User: Which surface of YbaB, a nucleoid-associated protein from Mycobacteriaceae, does this antibody Fv cover?

Target: MSECRGDPRQWIREYQDRLEVLGQRAQYVQQTVGLVRGHAKDDVGVAVTVGSGGRIEALDLDESTLSMDARDLSAIITRTIAAAQVNAASQIHSTLHDLTGDGPAMDYVKGYLDGGHLGEGDHLGPDS

Starting design: VH: QVQLVQSGAEVKKPGASVKVSCKASGYSFRAYGIHWVRQAPGQGLEWMGRIFIFKGDTKYAPRLQDRVTMTRDTSTSTVYMELSSLRSEDTAVYYCARAEDTGIDYWGQGTTVTVSS VL: DVVMTQSPLSLPVTLGQPASISCKSSQSVTDEHGISYLNWFQQRPGQSPRRLIYWGSQRASGVPDRFSGSGSGTDFTLKISRVEAEDVGVYYCMQYDEWPHTFGQGTRLEIK

In silico complex, binder last:
């Protein structure tokens, strides 16, 4: 059993170059989806904005909500936050598909990485 | 576990009124709206109106606003829809439905109202 | 009132084949944040309506993934990727952007 190899230093450099391209792509994707914001509102007078990681960035309450029972207002706020997070996730999903879907640059990467392809993230990592 | 249970079938004469009840359970009753939607035999869905439970404020379809009244009783978690001056064209199945910012999410089983002389 | 127009009104489909239903509104039902105030409902024979889709494209909990919604503004589509026997019924779109809320005429899906 024998192996025939070319120049080991060239193979290592080519591998490192491919990793650098993947790293640059991942950083670009992370930066782009970090601009996504999720929104939702409830007619009672609750509006929520969340960041791409789901962090609440704004919670707006009309004066009329201040007369509500705390339990009922809490329920409305909680479901509006959840709705805003769904909206953000939907926009991130769409953005990821547009950035990582079929295209000339991605076709090259996919062709090379078939058989060892890392999953394109269900999650982009930490809130940028 | 969200349930909307409506009152039983009604048979009415033209000119009478009908009052249909909708009892809610399994959620924070006052934090949602209840909508009423009817469906004449073999026909599509017609939105009638809604009541937001916390304040009791209502919106009615313009075609029905002179004849429809929606009320709620928070102590029994029940909504009522009353339709007056009944006509034969009011024969339909009447549905109550829960709603919030994603629209209508749960429907009652329906109440058949038959208007005939 | 916002007029909702569905097409086709009758949709015979072979089991296992895709189905597509169009819903068009007389004015945009999409807000400045891209949220579309549009539900899709399914009504099986003899049953109450059931929510399939909210915001034009979000699948409701418990709805099979063969159902999908798309569109924005005035043009919306409900798709069933592979029709099953239990999908027989009438499908309605509803806008809830404006008062009064309004439904499409319904699309009757049948197995041929």
């Amino acid at each position: 059993m024998s192996e025939c190899r070319g120049d080991p230093r060239q193979w290592i450099r080519e591998y490192q170059d491919r990793l650098e391209v993947l790293g640059q792509r991942a950083q670009y994707v992370q930066q782009t989806v970090g601009l996504v914001r999720g929104h939702a509102k409830d007619d009672v007078g609750v509006a929520v904005t969340v960041g791409s990681g789901g962090r609440i960035e704004a919670l707006d309450l009309d004066e009329s909500t201040l007369s509500m029972d705390a339990r009922d207002l809490s329920a409305i706020i909680t479901r509006t936050i959840a709705a805003a997070q769904v909206n953000a996730a939907s926009q991130i999903h769409s953005t990821l598909h547009d950035l990582t879907g079929d295209g000339p640059a991605m076709d090259y990467v996919k062709g090379y990485l078939d058989g060892g392809h890392l999953g394109e993230g269900d999650h982009l990592g930490p809130d940028s | 576990q969200v349930q909307l249970v409506q009152s039983g079938a009604e048979v009415k004469k033209p000119g009478a009124s009908v009052k249909v009840s909708c009892k809610a359970s399994g959620y924070s009753f006052r934090a949602y709206g209840i909508h009423w939607v009817r469906q004449a035999p073999g026909q599509g869905l017609e939105w009638m109106g809604r009541i937001f439970i916390f304040k009791g404020d209502t919106k009615y379809a313009p075609r029905l606003q002179d004849r429809v009244t929606m009320t709620r009783d928070t102590s029994t978690s029940t909504v009522y829809m009353e339709l007056s001056s009944l006509r034969s064209e009011d024969t339909a199945v009447y549905y109550c439905a829960r709603a919030e910012d994603t629209g209508i999410d749960y429907w009652g089983q329906g109440t058949t109202v038959t208007v005939s002389s | 009132d916002v007029v909702m127009t569905q097409s086709p009104l009758s949709l015979p489909v072979t089991l296992g084949q895709p189905a597509s239903i169009s819903c068009k509104s007389s004015q945009s039902v999409t807000d400045e944040h891209g949220i579309s105030y549009l539900n899709w409902f399914q009504q099986r024979p003899g049953q109450s309506p059931r929510r399939l889709i909210y915001w034009g494209s979000q699948r409701a909990s418990g709805v099979p993934d063969r159902f999908s919604g798309s569109g924005s503004g005035t043009d919306f589509t409900l798709k069933i990727s592979r029709v099953e026997a239990e999908d027989v019924g009438v499908y309605y779109c509803m806008q809830y952007d404006e008062w009064p809320h309004t439904f499409g005429q319904g699309t009757r899906l049948e197995i041929k």

Advisor: It covers a strand and loop from His39 to Val44, an acidic patch at Asp69 and Asp72, and a helix face bearing Ile76, Arg79, Ala83, Val86 and Asn87. Antibody residues carry HC for heavy chain or LC for light chain, numbered sequentially along each; unmarked residues are the target's. All structures and outcomes here are computed predictions, not laboratory measurements.

User: What does HC Asp101 to Thr do in CDR-H3?

Advisor: It comes out ahead in the prediction and becomes the working design. The aspartate rests against Lys41, close to the equally negative Asp42. In a shifted pose, threonine hydrogen-bonds to the Lys41 backbone. Relief of charge repulsion probably helps.

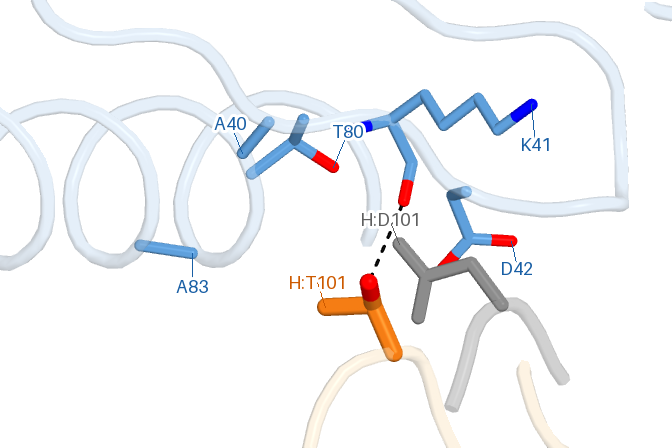
HC Asp101 to Thr near Lys41 and Asp42, with the old side chain gray, the new orange and target residues blue. The close-ups each come from a single predicted structure, whose polar contacts are dashed; the discussion ignores those that don't recur across predictions.

User: And HC Lys55 to Leu in CDR-H2, with HC Thr101 to Val?

Advisor: This variant is inferior to the working design by the score. Leucine grazes Ser67 instead of Val44 and Ser64. Valine lies against Asp42 and Ala83, and the Lys41 bond disappears as the pose moves. Losing threonine's hydroxyl may matter, but either replacement could be responsible.

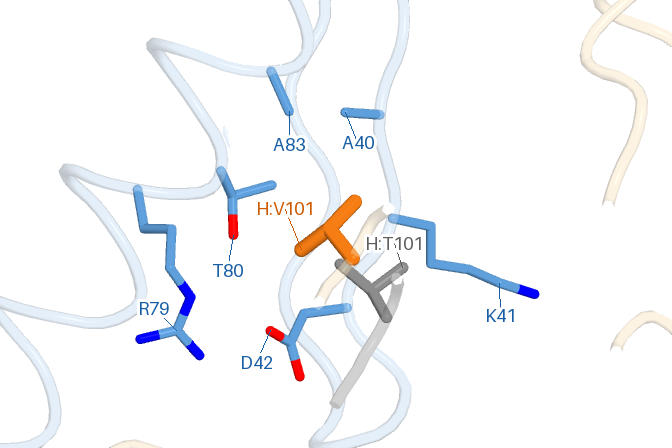
HC Thr101 to Val beside Lys41, Asp42 and Ala83.

User: What about HC Lys55 to Ile alone?

Advisor: It comes out behind. Lysine only brushes Val44 and Ser64, and isoleucine has no lasting contact. The pose changes, costing HC Thr101 its Lys41 bond and LC Gln58 its Val86 contact. A hydrophobic side chain may suit this edge of the interface poorly.

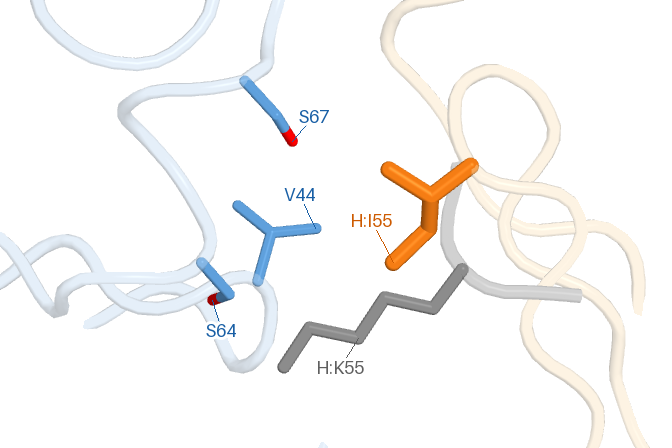
HC Lys55 to Ile with Val44, Ser64 and Ser67.

User: Suppose HC Ala31 to Leu, in CDR-H1, accompanies HC Lys55 to Ile?

Advisor: The prediction puts the pair behind the working design. Leucine keeps alanine's Ile76 contact and backbone hydrogen bond to Arg79, and also reaches Asp72. However, HC Arg30 trades its Asp69 salt bridge for one with Asp72, and LC Ile35 leaves Asn87. Since the isoleucine replacement loses alone, leucine's own effect is unclear.

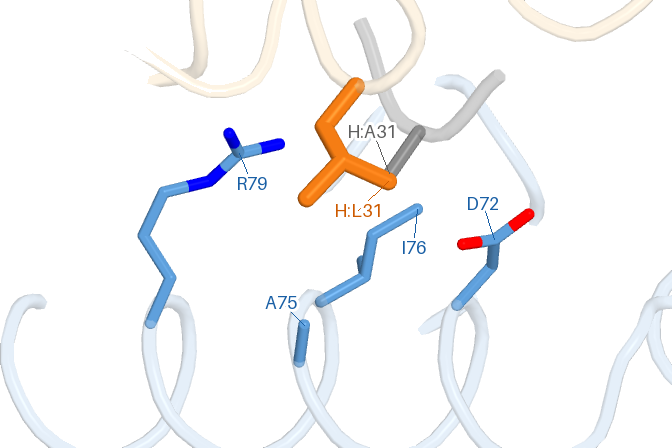
HC Ala31 to Leu among Asp72, Ile76 and Arg79.

User: How does LC Tyr54 to Gln, in the framework, fare?

Advisor: By the score it is far inferior. Tyrosine just skims Val86, while glutamine holds no contact. The binder shifts, and HC Thr101 loses its Lys41 bond. These contacts hardly explain so large a drop; perhaps the ring supports the neighboring CDR-L2.

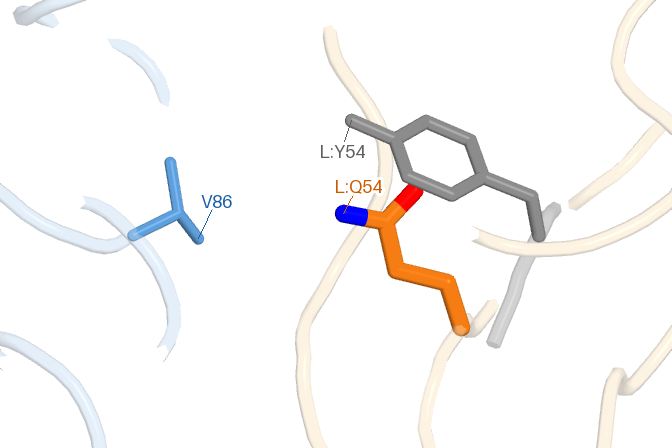
LC Tyr54 to Gln with Val86.

User: What happens with HC Thr101 to Trp plus LC Arg59 to Ile in CDR-L2?

Advisor: That variant comes out behind. Tryptophan keeps the Lys41 backbone bond and adds packing against Lys41 and Asp42, while neither residue at LC position 59 steadily engages the target. The pose moves, possibly to fit the bulky ring, but the contacts leave the loss unexplained.

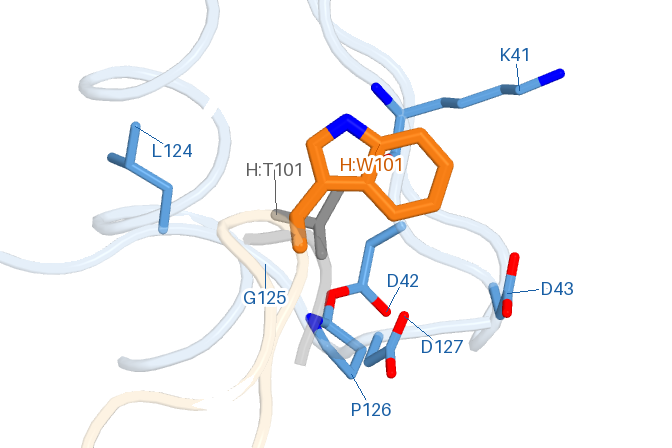
HC Thr101 to Trp near Lys41, Asp42 and Asp43.

User: And LC Trp55 to Lys with LC Arg59 to Ser, both in CDR-L2?

Advisor: They fall far behind, and the prediction offers no reliable arrangement of the complex. In the working design, LC Trp55 covers Ala83, Val86 and Asn87, whereas LC Arg59 has no regular partner. Losing that broad ring is the likelier cause, though it is not tested alone.

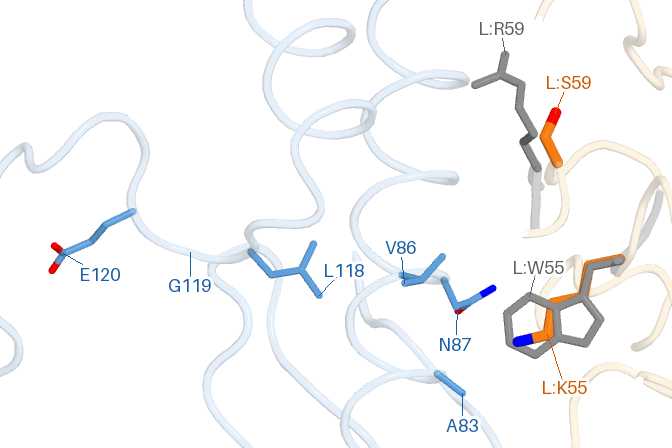
LC Trp55 to Lys and LC Arg59 to Ser with Ala83, Val86 and Asn87.

User: What of HC Ser28 to Trp and HC Ala31 to Lys in CDR-H1?

Advisor: The combination is inferior by the score. Serine lightly meets Asp72 and Ala75; tryptophan lies against Arg71, Ala75 and Gly125. Lysine keeps the backbone bond to Arg79 and pairs with Asp122, but exchanges Ile76 for Ala75. The larger side chains may push the binder into a less favorable pose despite their new contacts.

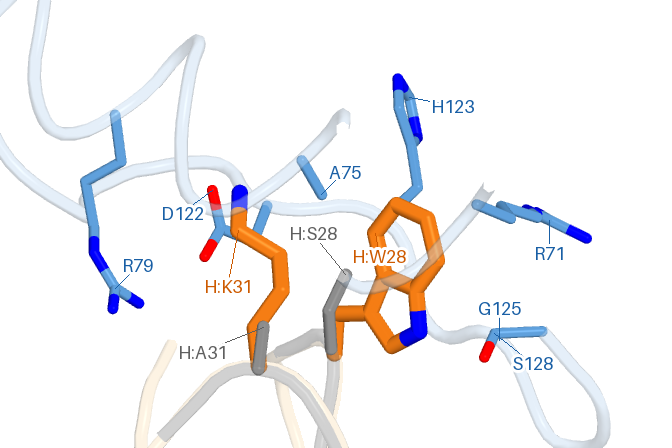
HC Ser28 to Trp and HC Ala31 to Lys near Arg71, Ala75 and Asp122, with the old binder laid onto the new pose.

User: How about HC Arg30 to Asn in CDR-H1 and HC Phe54 to Leu in CDR-H2?

Advisor: Together they come out behind. The Asp69 salt bridge gives way to a faint touch on Asp72. Leucine retains Val44 and Met68 but loses the ring's contact with Ser67. Either the lost charge or the reduced packing could account for it.

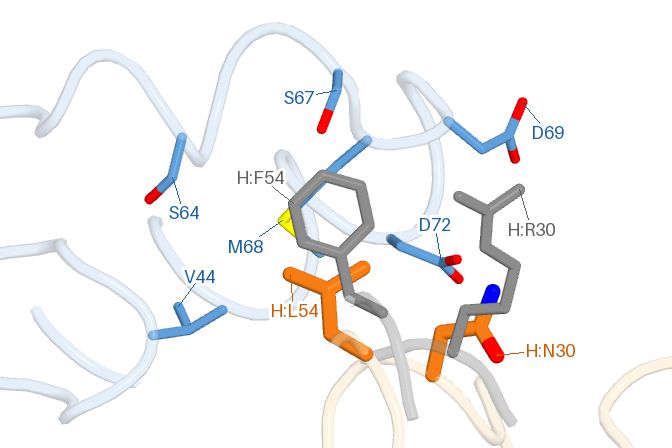
HC Arg30 to Asn and HC Phe54 to Leu with Val44, Met68, Asp69 and Asp72.

User: And HC Arg30 to Glu with HC Ala31 to Ser?

Advisor: The score rates this variant inferior. Serine preserves alanine's contacts with Ile76 and Arg79. Glutamate gives up the Asp69 bridge and puts negative charge near Asp72, making repulsion a plausible explanation.

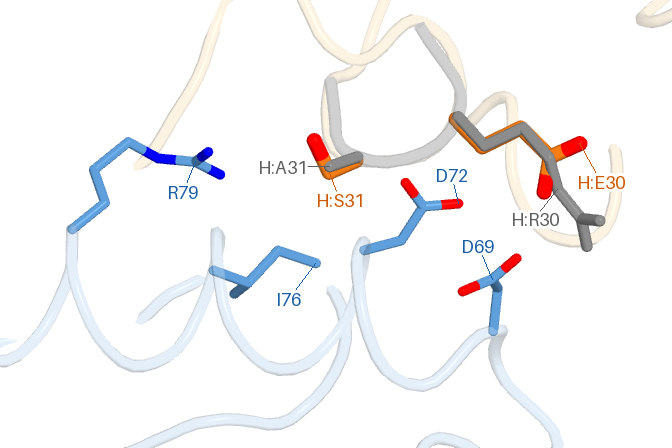
HC Arg30 to Glu and HC Ala31 to Ser near Asp69, Asp72 and Ile76.

User: What about HC Arg30 to Gly with HC Lys55 to Asn?

Advisor: This pair comes out ahead, and both replacements join the working design. Glycine only grazes Asp72 and asparagine has no stable contact, so the Asp69 bridge is dispensable. HC Ala31 now meets Asp72, LC Ile35 reaches His39, and HC Thr101 swaps its Lys41 bond for one from its own backbone to Asp42. The benefit may be indirect and cannot be assigned to either replacement.

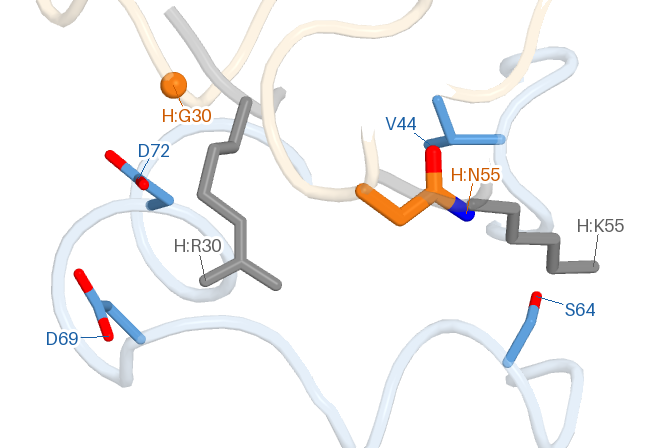
HC Arg30 to Gly and HC Lys55 to Asn with Val44, Ser64, Asp69 and Asp72.

User: How do HC Tyr27 to Trp in CDR-H1 and HC Phe52 to Leu in CDR-H2 do?

Advisor: They are superior by the score, and both carry forward. Neither ring at HC position 27 holds a target contact. Leucine stays on Val44 but leaves Asp43, which forms a salt bridge with HC Arg50, while HC Thr101 gains Thr80 and Ala83. The smaller leucine may allow closer seating, though tryptophan could contribute by shaping its loop.

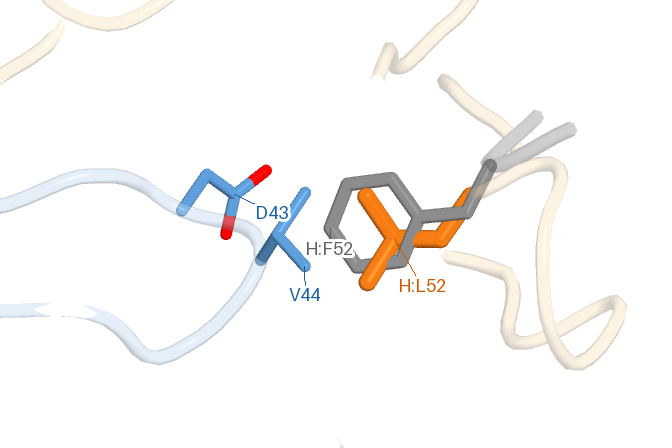
HC Phe52 to Leu beside Asp43 and Val44.

User: What does HC Phe54 to His do?

Advisor: It comes out about level, so phenylalanine stays. Histidine keeps Ser64 and Met68 while losing Val44 and Thr65. A smaller, more polar ring apparently serves about as well.

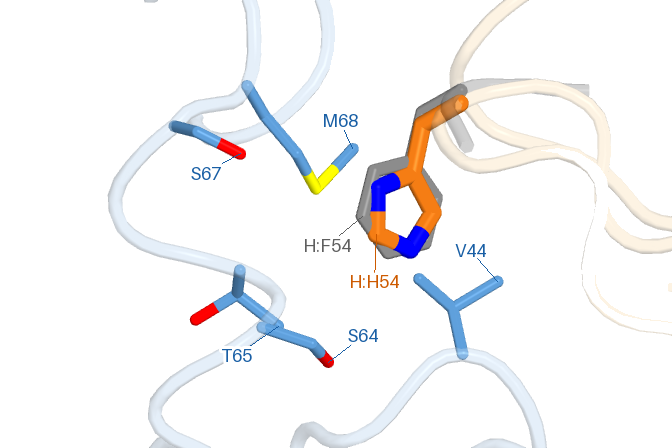
HC Phe54 to His among Val44, Ser64, Thr65 and Met68.

User: And HC Arg50 to His in CDR-H2?

Advisor: The score is essentially unchanged, and the working design keeps arginine. Histidine makes no persistent contact, so the Asp43 bridge goes, as does the packing of LC Trp99 against Asp43. Those contacts seem to add little, perhaps because water competes for the charged groups.

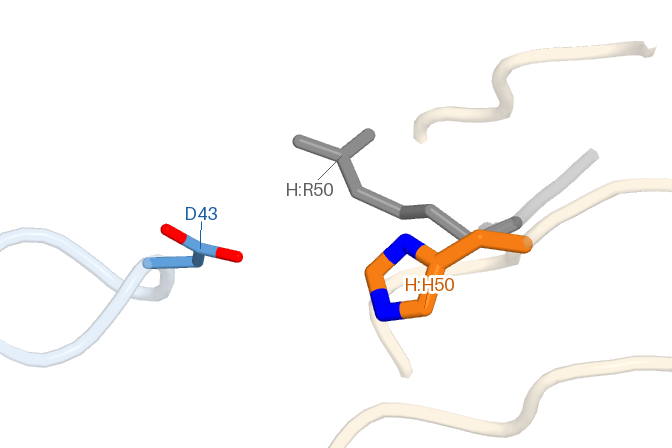
HC Arg50 to His with Asp43.

User: What about HC Glu100 to Gln in CDR-H3 with LC Gln58 to Leu in CDR-L2?

Advisor: The prediction is roughly a tie, and neither is kept. Glutamine rests on Arg79 as glutamate does, while leucine trades packing on Val86 for glancing contacts with Val86, Ser90 and Leu113. In the altered pose, LC Arg59 pairs with Asp114, but HC Thr101 loses a hydrogen bond to Arg79 and packing against Asp42 and Thr80. Gains and losses may cancel.

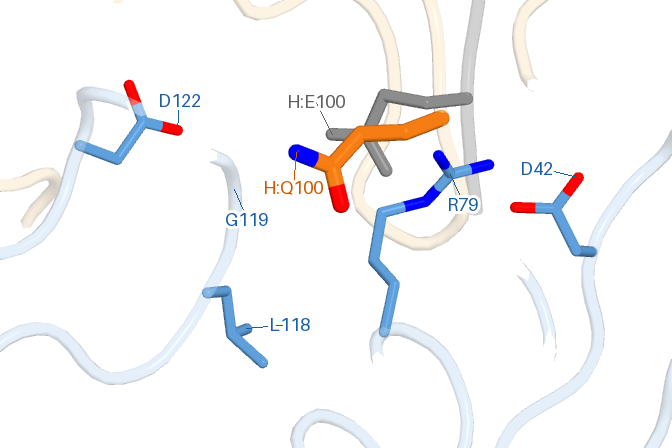
HC Glu100 to Gln near Asp42 and Arg79.

User: Which design is best overall?

Advisor: The one combining HC Tyr27 to Trp, HC Arg30 to Gly, HC Phe52 to Leu, HC Lys55 to Asn and HC Asp101 to Thr. It comes out far ahead of the start, with a confidently predicted interface.

Final design: VH: QVQLVQSGAEVKKPGASVKVSCKASGWSFGAYGIHWVRQAPGQGLEWMGRILIFNGDTKYAPRLQDRVTMTRDTSTSTVYMELSSLRSEDTAVYYCARAETTGIDYWGQGTTVTVSS VL: DVVMTQSPLSLPVTLGQPASISCKSSQSVTDEHGISYLNWFQQRPGQSPRRLIYWGSQRASGVPDRFSGSGSGTDFTLKISRVEAEDVGVYYCMQYDEWPHTFGQGTRLEIK

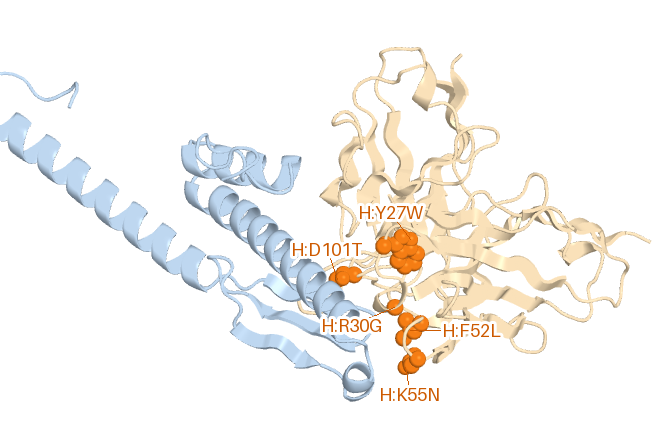
The whole final complex, with the target pale blue, the binder pale orange and side chains that differ from the start as orange spheres.

User: So what does this target want from a binder?

Advisor: The predictions favor a small, neutral, polar side chain at HC position 101, where threonine hydrogen-bonds to Asp42 and Arg79. They favor keeping LC Trp55 on the helix around Val86, with aromatic LC Tyr54 beside it. Val44 and Met68 suit hydrophobic cover from HC Leu52 and HC Phe54, though histidine can replace the latter. Small residues at HC positions 28, 30 and 31 appear to fit the surface around Asp72 and Ile76.

They argue against acidic side chains near Asp42 or Asp72, hydrophobic ones at HC position 55, and added bulk at HC positions 28, 31 and 101, although several of these lessons rest on paired replacements. Extra contacts or salt bridges do not by themselves mean stronger predicted binding.